The target was a tail fiber assembly protein from Lelliottia sp. V104_15. The site was a mostly helical surface, where exposed hydrophobic side chains lay among small and polar ones.

Target sequence: MGKIFYSASKRGFFLEEDKAIYEDASGWPMDALEISQQMYEDLLSGQSNGQQIIPDATGYPVLVTPEVDPKVVTAQNTDQFNRLLIATSAAAFPLQSAVTLGIATSEDQSALAALQQYAIDLANTDLSQNPAAFPAAPAGVKLPI

The starting design was a helical minibinder of 77 residues: SEEEEEAEEIIEELKELKEEGDIEGFLEKLEEAERFLERIMGDPKAYLRFLVSYYERLNPDIKDPPFFEIYKKSLAQ

All structures and outcomes here were computed, not measured, and real binding may differ. Each step made one substitution in the binder's working design, the best version up to that point.

The first step was I70L, in helix 4, where isoleucine touched the target's Leu85, Ala119, Ile120 and Ala123. It came out behind in the prediction and was dropped. Leucine lost Ile120, suggesting that side-chain branching mattered even at equal size.

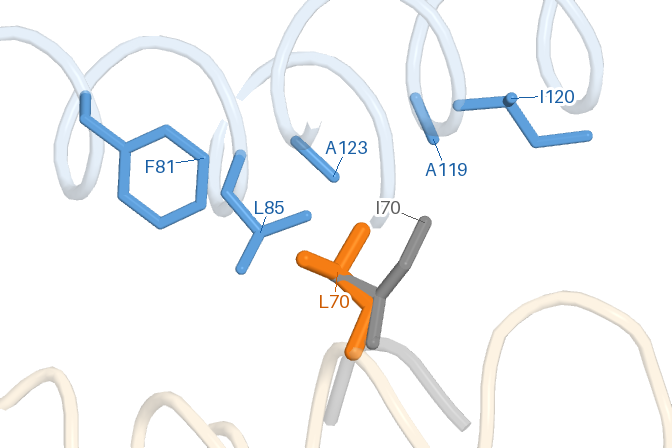
I70L, with the old side chain in gray, the new in orange, and target residues including Leu85, Ala119, Ile120 and Ala123 in blue. The close-ups each come from a single predicted structure, whose polar contacts are dashed; the text goes by what most predictions agree on, which may be fewer bonds.

F67L, in the same helix, replaced a ring lying against the target's Thr88, Ala92, Leu115, Gln116 and Ala119. It was predicted to strengthen binding and entered the working design. Leucine retained only Gln116, so the contacts did not explain the gain; perhaps the bulkier ring had fitted awkwardly.

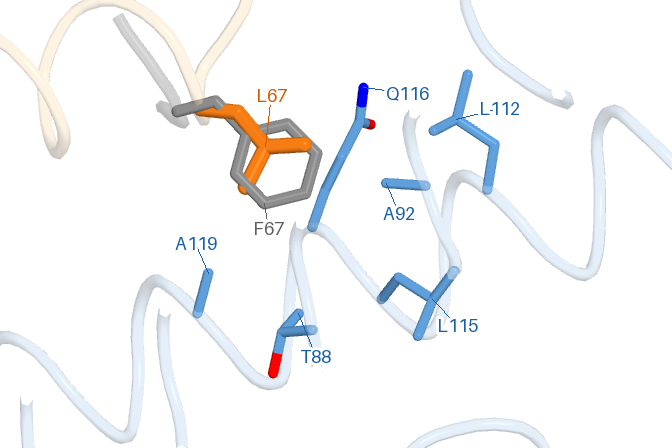
F67L beside target residues Thr88, Ala92, Leu115, Gln116 and Ala119.

I70L was then tried with Leu67 in place, the isoleucine still touching the same target residues. The variant was less likely to bind, by the model, and was set aside. Target Ile120 again lost its contact with this position, supporting a preference for isoleucine's shape.

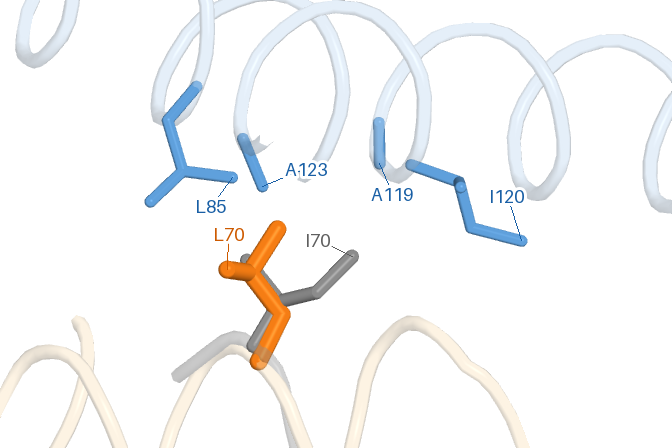
I70L beside target residues Leu85, Ala119, Ile120 and Ala123.

Y47E changed a helix 3 tyrosine that rested on the target's Ile86. It was predicted to weaken binding greatly, so tyrosine stayed. The model could not place the binder reliably, leaving no contacts to interpret. Losing the ring and bringing a charge near a hydrophobic surface may both have been costly.

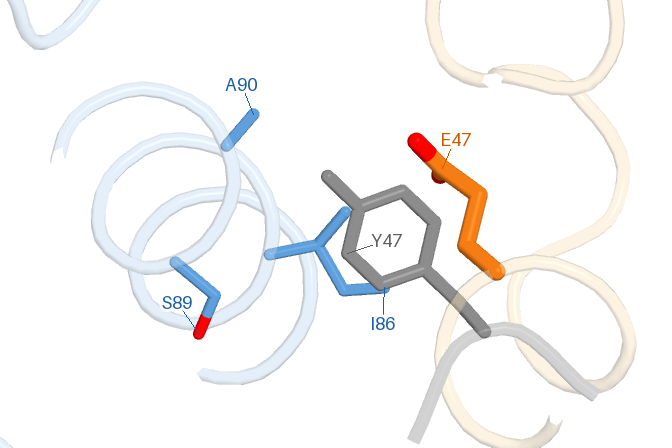
Y47E near target residues Ile86, Ser89 and Ala90.

Y47L exchanged that same tyrosine over target Ile86 for a nonpolar residue. It fell far behind in the prediction and was discarded. Leucine still reached Ile86, but binder Pro44 shifted from target Asn82 to Ile86, and binder Leu48 lost target Leu85. Hydrophobicity alone seemed insufficient, and the ring may have helped seat the helix.

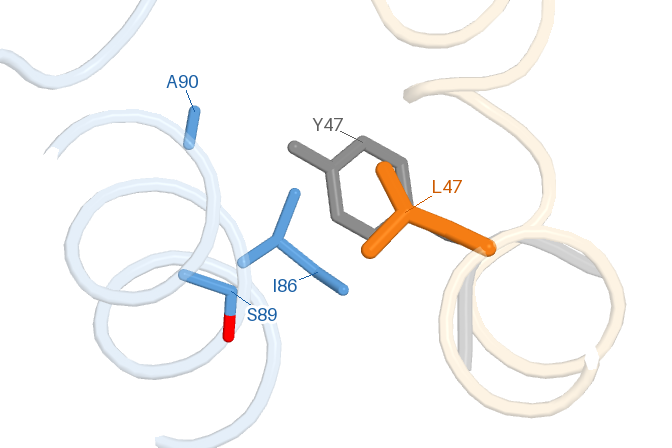
Y47L near target residues Ile86, Ser89 and Ala90.

S74V altered a helix 4 serine that only grazed the target's Phe81 and Leu85. It came out ahead in the prediction and was carried forward. Valine settled against Phe81, probably giving that ring a better nonpolar partner than a small hydroxyl-bearing side chain.

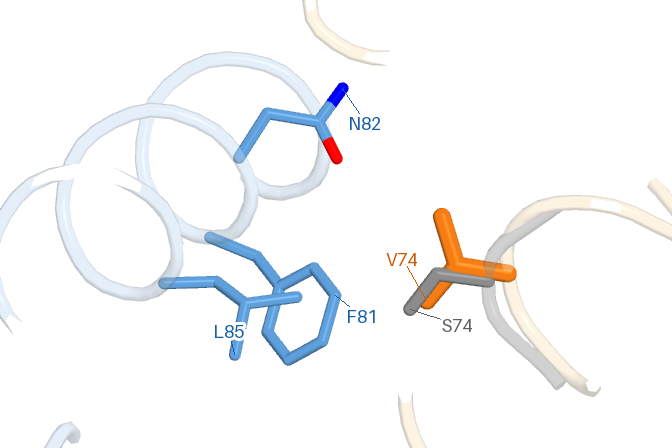
S74V with target residues Phe81, Asn82 and Leu85.

In helix 2, F26I replaced a phenylalanine touching the target's Leu101. The substitution was predicted to weaken binding and was not kept. Isoleucine still met Leu101, but the binder's Ile23 and Leu27 no longer did, and its Lys18 lost target Thr100. Although binder Pro66 gained target Ile120, the smaller side chain apparently loosened the cluster around Leu101.

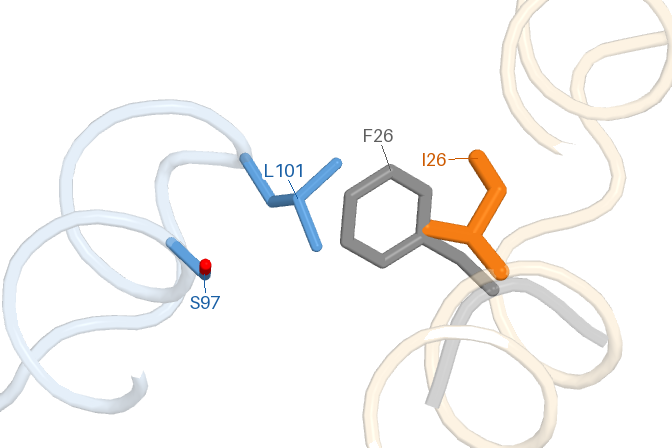
F26I with target residues Ser97 and Leu101.

L48F enlarged a helix 3 residue lying across the target's Leu85 and Ile86. The variant was more likely to bind, by the model, and became the working design. Phenylalanine kept both partners and may have covered them more fully. Elsewhere, binder Leu30 reached target Pro94, while the binder's Tyr54 and Tyr55 gained hydrogen bonds to the target's Ser97 backbone and Gln96, respectively.

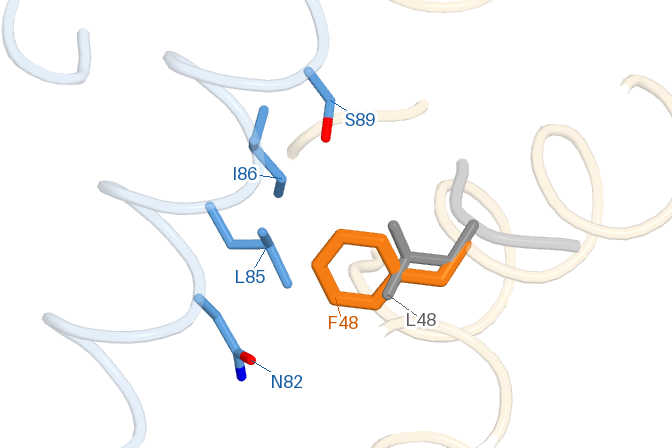
L48F among target residues Asn82, Leu85, Ile86 and Ser89.

Y55S shortened the helix 3 tyrosine that leaned on target Gln96 and hydrogen-bonded to it. Predicted binding was about the same, and the working design stood. Serine made no lasting target contact, and the recently gained contacts with target Pro94 and the Ser97 backbone vanished too. These interactions therefore seemed to contribute little.

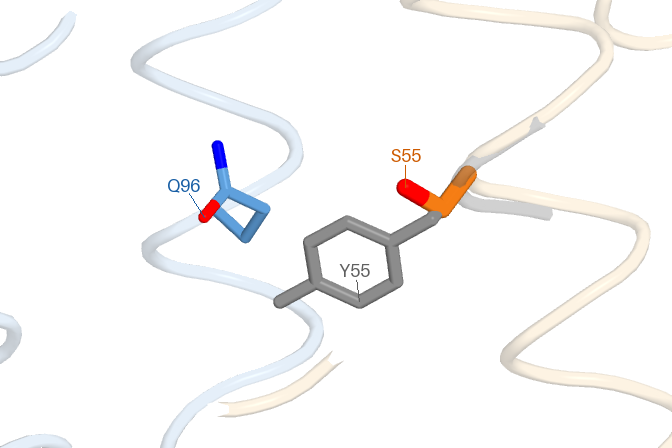
Y55S beside target residue Gln96.

I62T changed a loop isoleucine that just brushed the target's Gln96. It came out roughly level in the prediction and was not adopted. Threonine had no steady partner. The binder's Leu58 gained target Thr100, while contacts slipped at target Pro94, Ser97 and Leu101. This loop position was probably peripheral.

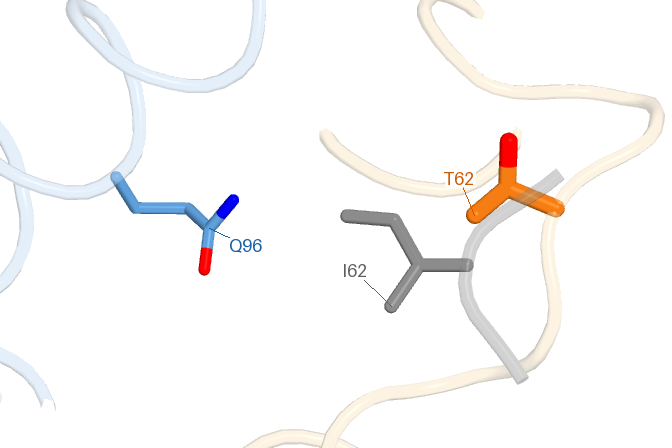
I62T beside target residue Gln96.

F48Y added a hydroxyl to the ring covering the target's Leu85 and Ile86. The variant was about as likely to bind, by the model, so phenylalanine remained. Tyrosine held both contacts and hydrogen-bonded to target Asn82, while binder Ile23 moved from target Leu101 to Ile103. The new bond may only have repaid the cost of displacing water.

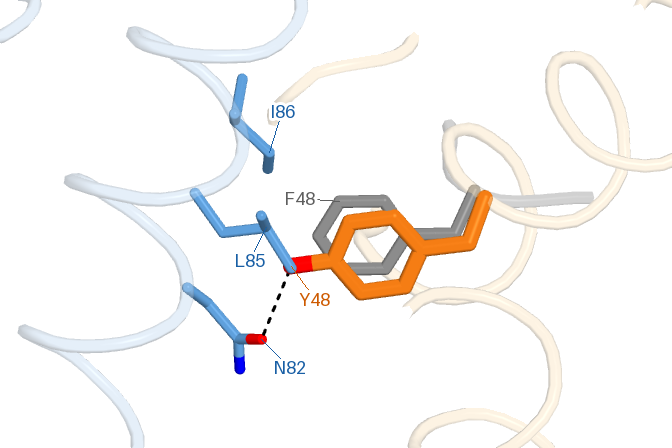
F48Y with target residues Asn82, Leu85 and Ile86.

Y54L replaced a helix 3 tyrosine that touched target Phe93 and hydrogen-bonded to target Ser97. Predicted binding hardly changed, and tyrosine was retained. Leucine kept Phe93 without the hydrogen bonds. Among other shifts, binder Phe50 left Phe93, while the binder's Leu58 and Phe68 reached target Thr100 and Gln96, respectively, possibly compensating for the losses.

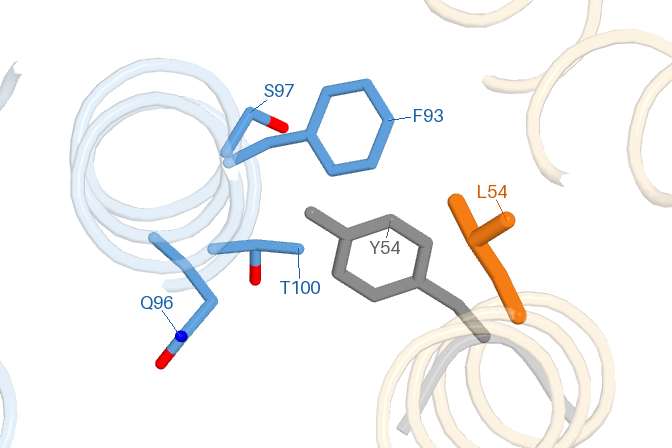
Y54L among target residues Phe93, Gln96, Ser97 and Thr100.

L30M altered a helix 2 leucine in contact with the target's Phe93, Pro94 and Ser97. The prediction was close to a tie, leaving the working design unchanged. Methionine lost Pro94 but held the others, suggesting that a flexible hydrophobic chain could do much the same job.

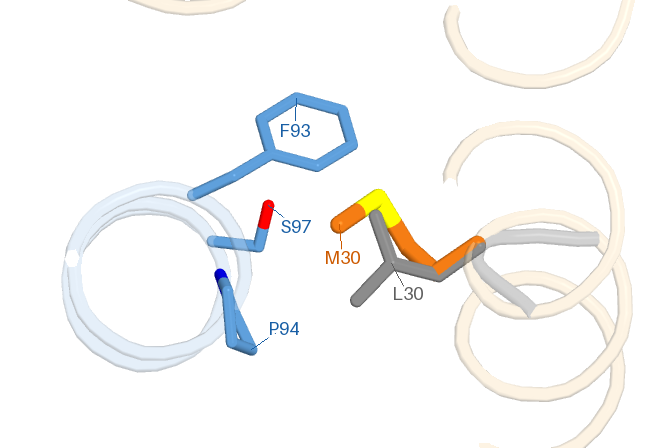
L30M with target residues Phe93, Pro94 and Ser97.

Farther along helix 2, L37V shortened a leucine resting against target Phe93. It was predicted to weaken binding sharply and was rejected. Valine made no steady contact, and the binder's hydrogen bonds to target Gln96 and the Ser97 backbone disappeared, although binder Tyr47 gained target Ser89 and Ala90. Valine was probably too short to reach Phe93, and it also suits helices less well.

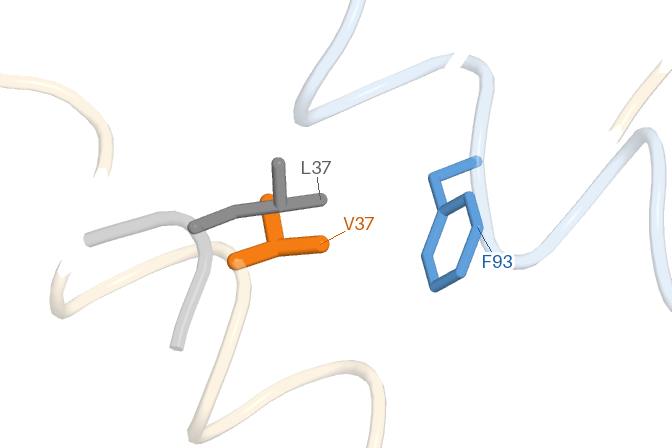
L37V beside target residue Phe93.

F48M swapped the ring over target Leu85 and Ile86 for a flexible chain. It came out behind in the prediction, and phenylalanine stayed. Methionine touched both residues, though the binder lost interactions with target Gln96, Ser97 and Leu101. Since similar losses had been tolerated, a likelier reason was a preference for a broad aromatic face, which phenylalanine and tyrosine offered and leucine and methionine lacked.

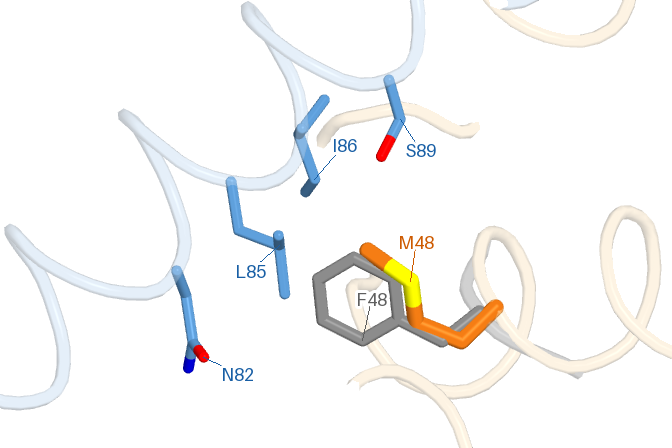
F48M among target residues Asn82, Leu85, Ile86 and Ser89.

N59R replaced a loop asparagine that touched and hydrogen-bonded to target Thr100. Predicted binding was essentially unchanged, and the substitution was left out. Arginine found no stable partner, so the asparagine's bond appeared dispensable.

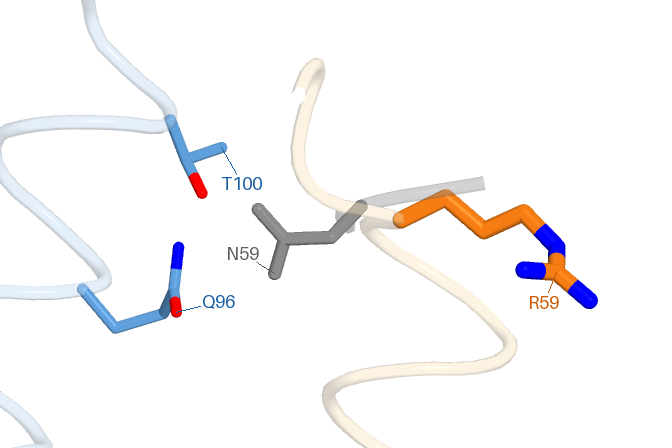
N59R near target residues Gln96 and Thr100.

Y47P put proline in place of the helix 3 tyrosine on target Ile86. The variant was far less likely to bind, by the model, and was dropped. Proline still touched Ile86, but binder Pro44 lost target Asn82 and Ile86, and binder Leu37 lost target Phe93. Proline may have distorted the helix, though the large setbacks with glutamate and leucine pointed to the missing tyrosine as a shared cause.

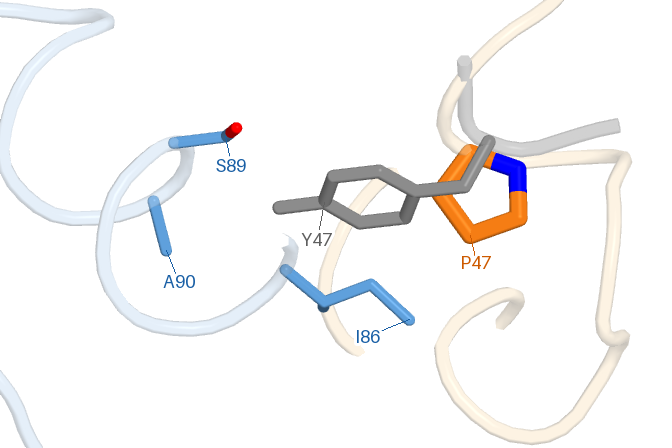
Y47P near target residues Ile86, Ser89 and Ala90.

The best design combined F67L, S74V and L48F, and came out far ahead of the start in the prediction, with a confidently modelled interface.

Final sequence: SEEEEEAEEIIEELKELKEEGDIEGFLEKLEEAERFLERIMGDPKAYFRFLVSYYERLNPDIKDPPLFEIYKKVLAQ

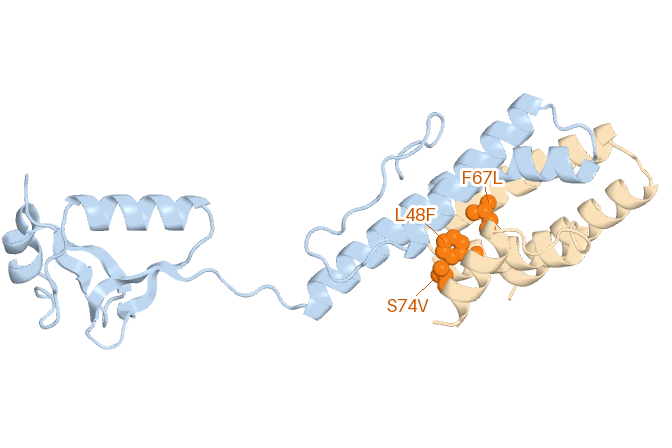
The final complex, with the target in pale blue, the binder in pale orange, and the side chains changed by L48F, F67L and S74V as orange spheres.

Overall, the predictions favored a binder that covered the target's hydrophobic patches with closely fitting side chains. Around target Leu85 and Ile86, that meant tyrosine at binder position 47 and an aromatic ring at 48. Target Phe93 called for leucine's reach at binder position 37, while methionine at 30 or leucine at 54 was tolerated. Target Leu101 was better served by phenylalanine than isoleucine at binder position 26. Along the binder's helix 4, the model preferred leucine at 67, isoleucine at 70, and valine at 74 against target Phe81.

Individual hydrogen bonds to target Asn82, Gln96, Ser97 and Thr100 appeared to matter little. The predictions argued against giving up the rings at binder positions 26 and 48 or changing the branching at 70, and most strongly against shortening the binder's Leu37 or replacing its Tyr47.